Engineer: What is the target?

Analyst: It is a barstar (barnase inhibitor) domain-containing protein from Rheinheimera, possibly just one domain of it. The site is mostly helical, mixing aspartates with leucines and tyrosines.

Engineer: The binder is a nanobody, numbered sequentially rather than by an antibody scheme.

The target sequence is MTDQHNNGSVLLQYIAAPSDAICLAKDGMLIKQTILASLQRHFSFPDYFGENLDAAYDLLLDIVDTLTEPTVWRFCTGSQVTTDYDALANWQQLMQDVMQYAQSKGIKLQVELFIEP

The starting binder is QVQLQESGGGLVQAGGSLRLSCAASGNISSNFIMGWYRQAPGKEREFVAGIKYARTRYADSVKGRFTISRDNAKNTVYLQMNSLKPEDTAVYYCAARNIEELKQYWGQGTQVTVSS

Predicted structure:
Amino acid sequence: MTDQHNNGSVLLQYIAAPSDAICLAKDGMLIKQTILASLQRHFSFPDYFGENLDAAYDLLLDIVDTLTEPTVWRFCTGSQVTTDYDALANWQQLMQDVMQYAQSKGIKLQVELFIEP
Amino acid sequence: QVQLQESGGGLVQAGGSLRLSCAASGNISSNFIMGWYRQAPGKEREFVAGIKYARTRYADSVKGRFTISRDNAKNTVYLQMNSLKPEDTAVYYCAARNIEELKQYWGQGTQVTVSS
């Protein structure tokens, strides 16, 4: 049984990203390393962060445990970047899992991804 | 490869208890994140409980009533459900996630029905 209800959790926006969106790309590349660096910077992960998706998962859930009101997290792909689509899909799955956890805590968490050309 | 098999579901009166088991085939070591989700008719699947190493996390609706645990020697994860309420009625799914890849494996589900 797969999670057949996860198809709309990350809101995809095909427009210019707002200035406060966190870009998942760096130096023309959107890859696992740039995604992890963006999460670490945006959420102020501690220096001992092991720089893997599992460690990011734990830290994001810890952040959700601190949320007390509806929250929106905004990300963007960056423009004209070379994209590792498996890495992006893993990021999307990570966000969906985090939003499901937030829902279980009674917190409305929306994640938006702005896909730039 | 990982396969998950839930058991222990059934019909129970409100206030009662059930213990769900999730037996894993393959290498389900302490480096997997294991969890329980549930889906009631007409509702989205929701997180219930998770365990990674010794750290546990719970949905607010079950905190204090449900306990997740793991027996690594038996490759089995348990969900002890106490003080059951009719709103706990759902199909309960075991899930396992490879710690390194975020790949998720799901069981077939087991029905829990709590009557008033």
């Amino acid at each position: 049984m797969t999670d057949q209800h996860n198809n709309g959790s990350v809101l995809l926006q095909y427009i210019a990203a707002p200035s406060d969106a966190i870009c998942l790309a760096k130096d023309g590349m959107l890859i696992k390393q740039t995604i992890l660096a963006s999460l670490q910077r945006h959420f102020s992960f501690p220096d001992y962060f092991g720089e893997n998706l599992d460690a990011a998962y734990d830290l994001l859930l810890d952040i959700v445990d601190t949320l007390t009101e509806p929250t929106v997290w905004r990300f963007c792909t960056g423009s004209q970047v070379t994209t590792d689509y498996d890495a992006l899909a893993n990021w999307q799955q990570l966000m969906q899992d985090v939003m499901q956890y937030a829902q279980s805590k009674g917190i409305k968490l929306q994640v938006e991804l702005f896909i730039e050309p | 490869q990982v396969q998950l098999q839930e058991s222990g579901g059934g019909l129970v009166q409100a206030g009662g208890s059930l213990r769900l088991s999730c037996a894993a085939s393959g290498n389900i070591s302490s480096n997997f994140i294991m969890g329980w989700y549930r889906q009631a008719p007409g509702k989205e699947r929701e997180f219930v409980a998770g365990i990674k190493y010794a750290r546990t996390r719970y949905a607010d609706s079950v905190k204090g009533r449900f306990t997740i645990s793991r027996d690594n020697a038996k490759n089995t994860v348990y969900l002890q459900m106490n003080s059951l309420k009719p709103e706990d009625t759902a199909v309960y799914y075991c899930a396992a996630r490879n710690i390194e890849e975020l790949k998720q494996y799901w069981g077939q589900g087991t029905q829990v029905t709590v009557s008033s």

Analyst: All structures and outcomes here are computed predictions, untested by experiment.

Engineer: What does R to Y at position 57, in the binder's CDR2, do?

Analyst: Predicted binding is reduced. The arginine forms salt bridges with target D58, D62 and D65 and lies against L61 and Y101. The variant cannot be placed reliably, probably because tyrosine offers that acidic cluster no positive charge.

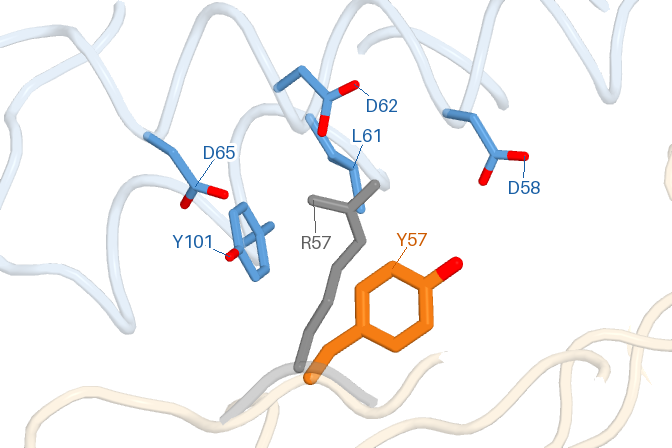
R57Y, overlaid on the parent pose near target D58, D62 and D65, with the old side chain gray, the new orange and target residues blue. Throughout, dashed lines are the polar contacts of just the one model drawn; only those that persist from model to model count as bonds in the text.

Engineer: And R to I at position 97, in CDR3?

Analyst: That is predicted to be very damaging. Binder R97 pairs with target D97, a salt bridge isoleucine cannot make, and the variant's binding mode is uncertain.

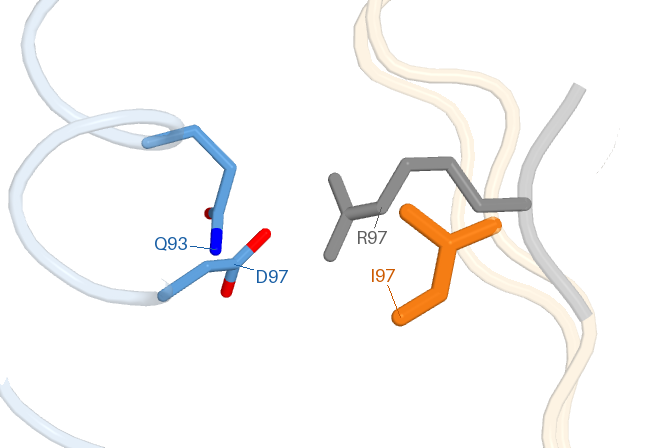
R97I beside target Q93 and D97.

Engineer: What about K to R at position 52, in CDR2, with R to F at position 97?

Analyst: Predicted binding is greatly reduced, and no dependable pose emerges. Binder K52 bridges to target D54 and D58. Arginine keeps that charge while phenylalanine removes the partner for target D97, so position 97 is the likelier cause, though neither mutation is isolated.

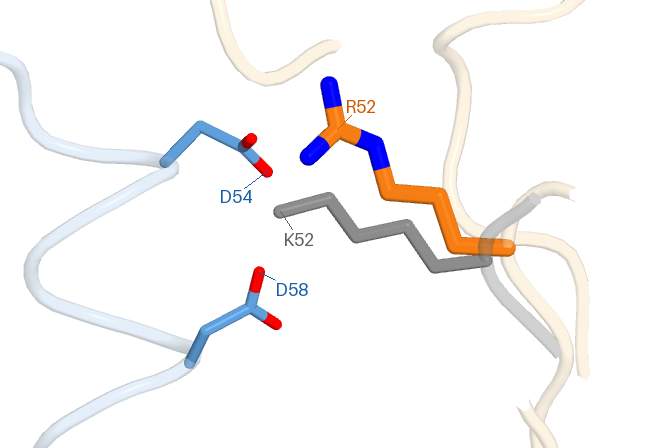
K52R, overlaid on the parent pose near target D54 and D58.

Engineer: How does I to L at position 99, in CDR3, fare?

Analyst: It is predicted to be advantageous. Isoleucine touches only target D54, whereas leucine nestles among L53, D54, Y57, Q93 and L94 and adds a backbone hydrogen bond to D54. Branching farther from the backbone may suit this partly hydrophobic pocket. Binder E100 also reaches target N52, though it nears the like-charged D54, and binder K52 loses its D54 salt bridge. This becomes the parent sequence.

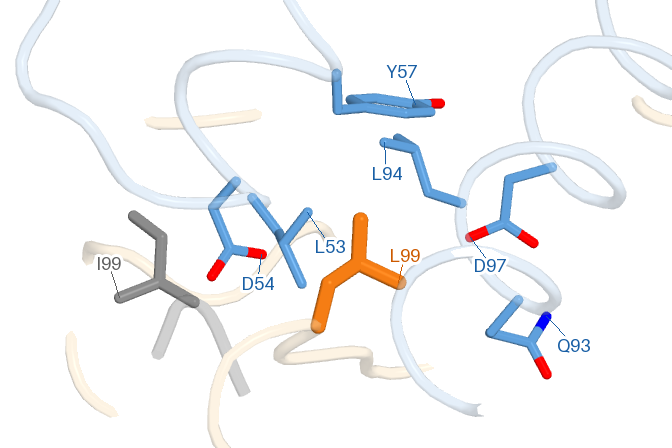
I99L among target L53, D54, Y57 and L94, with the old binder overlaid on the new pose.

Engineer: What happens with E to N at position 100, also in CDR3?

Analyst: Predicted binding is sharply reduced. Asparagine stays against target N52 and L53 and hydrogen bonds to D54, but gives up the glutamate's salt bridge with K32 and its backbone bonds to D54 and N90. Those apparently outweigh relieving the repulsion from D54.

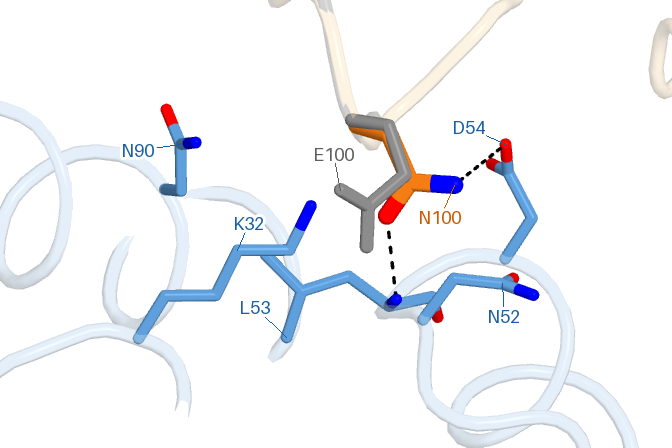
E100N near target K32, N52, L53 and D54.

Engineer: And R to Y at position 97?

Analyst: The mutation is predicted to be severely damaging, leaving no trustworthy pose. Tyrosine can donate a hydrogen bond, but that seems a poor substitute for the salt bridge with target D97.

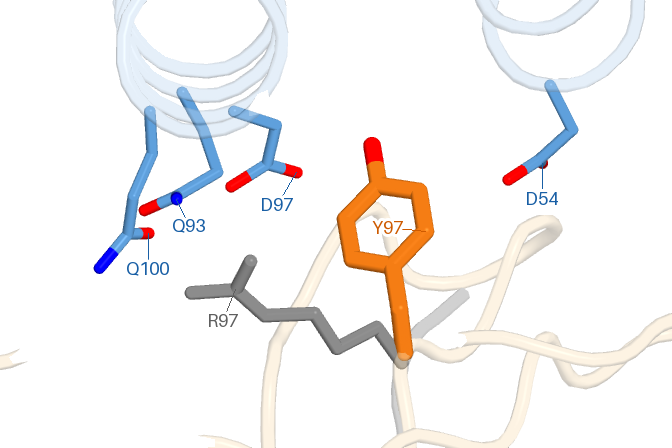
R97Y, overlaid on the parent pose near target Q93, D97 and Q100.

Engineer: What about I to M at position 33, in CDR1, with L to W at position 99?

Analyst: Predicted binding is much reduced. Both original residues rest against target Y57, and the variant finds no clear position. Tryptophan may overfill the leucine's pocket, but the methionine could also contribute.

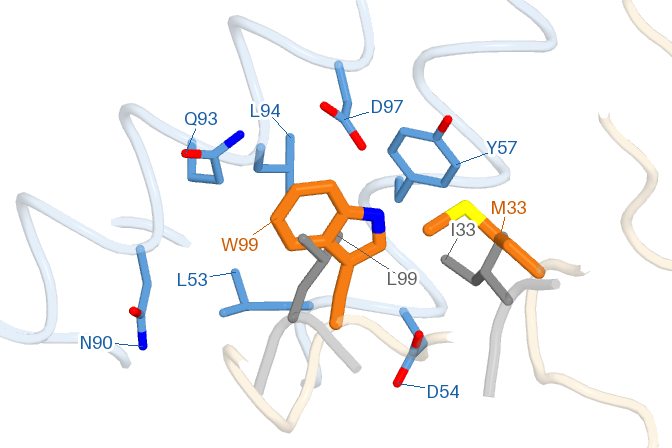
L99W and I33M around target L53, Y57 and L94.

Engineer: How do K to Y at position 52 and A to E at position 54, both in CDR2, fare?

Analyst: Together they are predicted to be advantageous. The lysine's salt bridge with target D58 and bond to the D54 backbone give way to a tyrosine lying along D54, A55 and D58, hydrogen bonded to the A55 backbone. Binder R55 gains a salt bridge with target D58, while binder I33 and R97 settle against target D54 and D97, respectively. Binder position 54 makes no lasting contact either way, but the credit cannot be divided. Both mutations join the parent sequence.

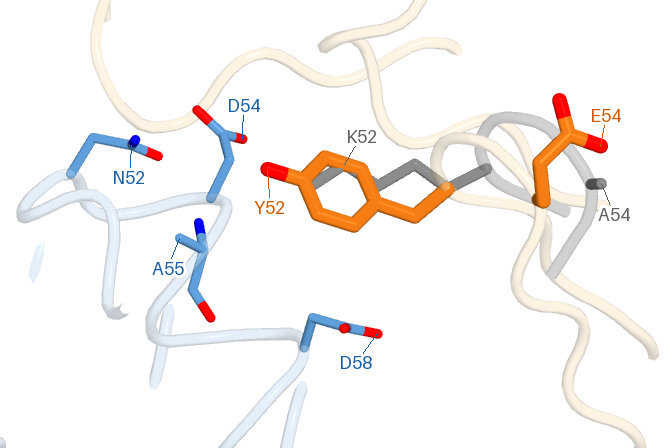
K52Y and A54E near target D54, A55 and D58.

Engineer: What does N to L at position 98, in CDR3, do alongside E to H at position 100?

Analyst: Predicted binding is strongly reduced, and the placement is unreliable. Binder N98 only grazes target D54, while E100 pairs with target K32. Losing that pairing is a plausible cause, though the leucine may also matter.

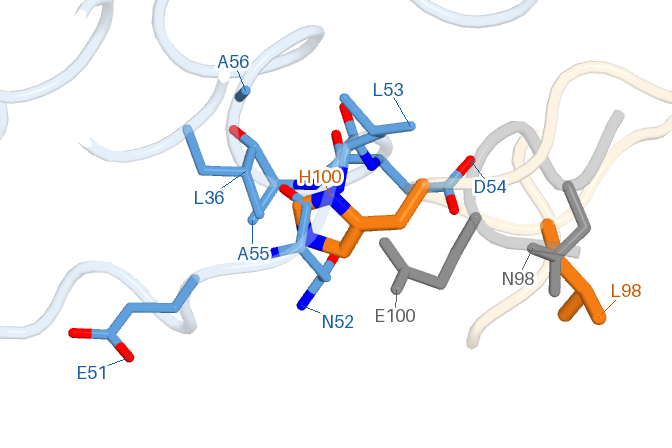
E100H and N98L, overlaid on the parent pose near target N52, L53 and D54.

Engineer: And R to K at position 55, in CDR2, with R to Y at position 97?

Analyst: The pair is predicted to be highly damaging, with no well-defined complex. Binder R55 bridges to target D58 and D62, and binder R97 to target D97. Tyrosine at 97 is harmful alone in the earlier parent, so this says little about the lysine.

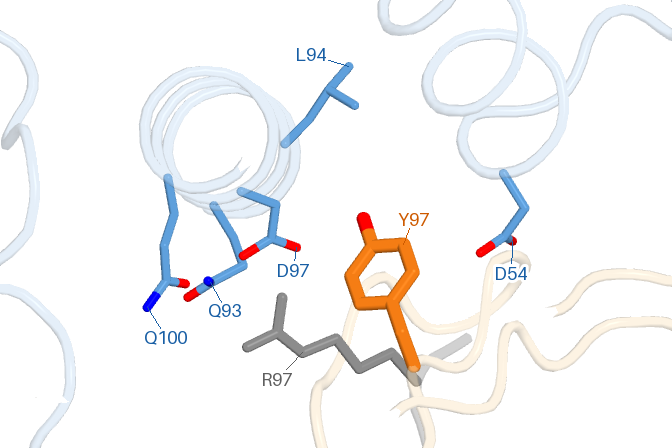
R97Y, overlaid on the parent pose near target Q93, L94 and D97.

Engineer: What about E to H at position 100 alone?

Analyst: Predicted binding is reduced. Histidine hydrogen bonds to target D54 but loses the K32 salt bridge and the contacts with N52 and L53. Binder Y52 and R97 gain contacts, while framework Y37 and R45 let go of target Q100. As with asparagine, the negative charge appears to be missed.

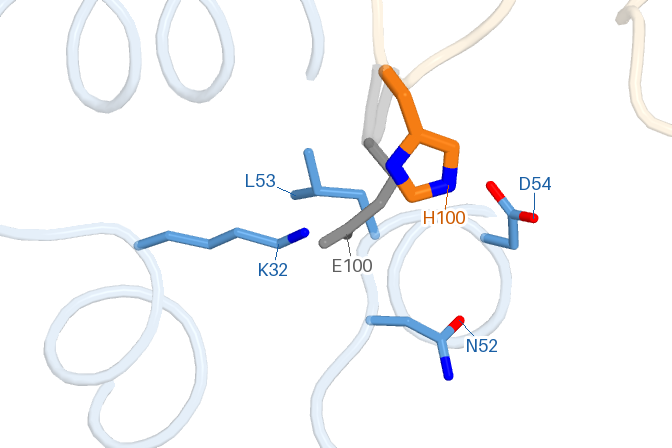
E100H near target K32, N52, L53 and D54.

Engineer: And R to K at position 55 alone?

Analyst: It is predicted to be very damaging. Lysine keeps the salt bridges with target D58 and D62 but no longer lies against D58, and the binder shifts. Its I33 and Y52 stop leaning on target D54, and Y52 loses its bond to target A55. Arginine's broad, flat tip may steady the pose in a way charge alone cannot.

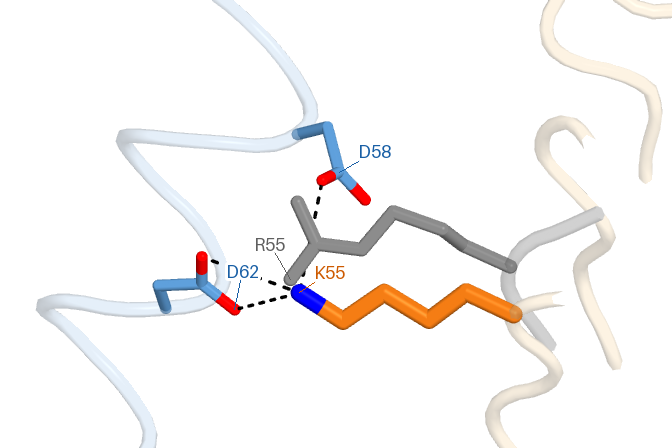
R55K beside target D58 and D62.

Engineer: What does Y to A at position 58, in CDR2, do?

Analyst: Predicted binding is greatly reduced. The tyrosine merely brushes target Y101 and K105, alanine still brushes K105, and binder R45 loses its backbone bond to target Q100. These contacts hardly explain so large an effect; the ring may support the nanobody's own structure.

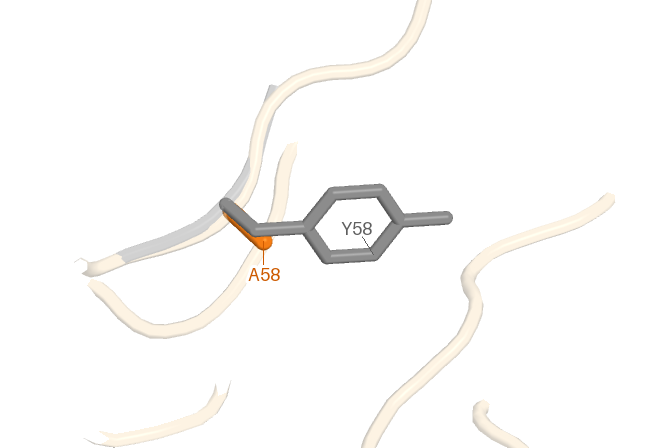
Y58A, with no target residue close enough to be drawn.

Engineer: How about Y to R at position 52?

Analyst: It is predicted to be tolerated, with binding essentially unchanged. Arginine still touches target D54 and bridges to D58, but loses the A55 contacts. Binder R55 loses its own D58 bridge, and I33 leaves target D54. The trade seems roughly even, and the parent sequence keeps tyrosine.

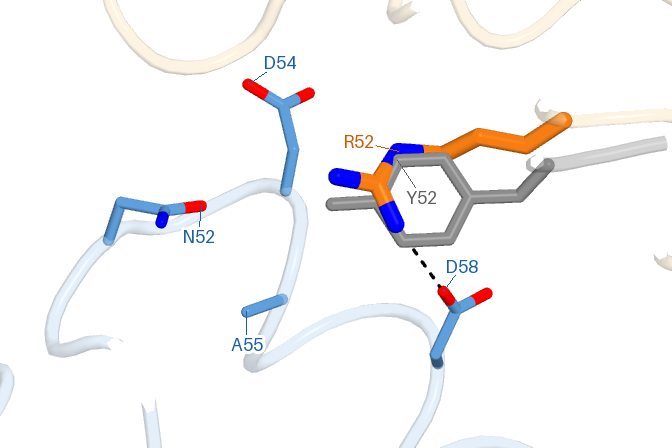
Y52R near target D54, A55 and D58.

Engineer: And R to K at position 97?

Analyst: Predicted binding is improved. Both residues lie against target D97 and form a salt bridge with it, so the contacts do not explain the gain. The slimmer lysine may simply fit better, and it enters the parent sequence.

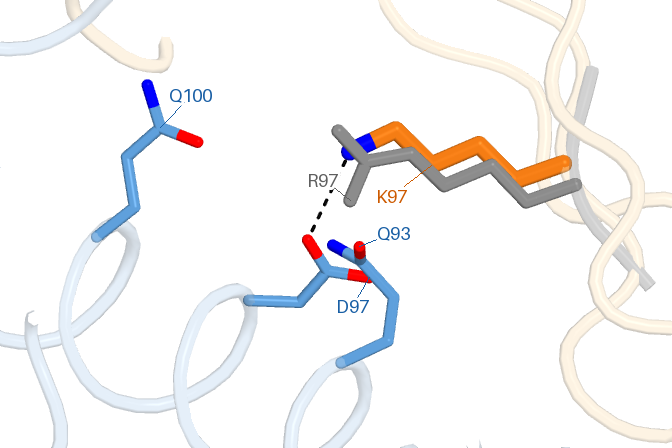
R97K near target Q93, D97 and Q100.

Engineer: What about R to K at position 55 with K to W at position 97?

Analyst: That combination is predicted to be severely damaging, and its pose is unresolved. Lysine facing target D58 and D62 is harmful alone in the previous parent, and tryptophan cannot form the salt bridge with target D97. Both probably contribute.

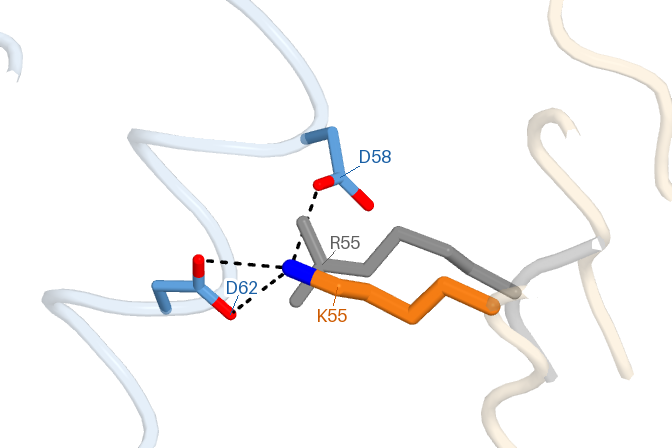
R55K beside target D58 and D62.

Engineer: Which design is best overall?

Analyst: It is the one carrying Y52, E54, K97 and L99. Its predicted binding is greatly improved over the start, and its interface is modelled with confidence.

Its sequence is QVQLQESGGGLVQAGGSLRLSCAASGNISSNFIMGWYRQAPGKEREFVAGIYYERTRYADSVKGRFTISRDNAKNTVYLQMNSLKPEDTAVYYCAAKNLEELKQYWGQGTQVTVSS

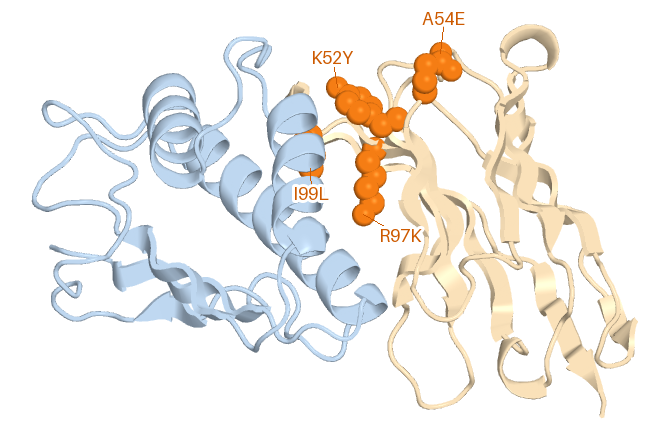
The final complex, with the target pale blue, the binder pale orange and side chains that differ from the start as orange spheres.

Engineer: So what does this target want from a binder?

Analyst: The predictions favor arginines at binder positions 55 and 57, facing the acidic cluster of target D58, D62 and D65. Position 97 needs a positive charge for target D97, preferably lysine. Leucine at 99 suits the pocket around target L53, Y57 and L94, and glutamate at 100 pairs with target K32. Position 52 accepts tyrosine or arginine, and Y58 is worth keeping despite its scant contact. Binder I33 and framework Y37, R45, F47 and D60 add further contacts, but none is varied alone.

The predictions argue against uncharged residues at 57, 97 or 100, lysine at 55, alanine at 58 and, less certainly, a bulky ring at 99.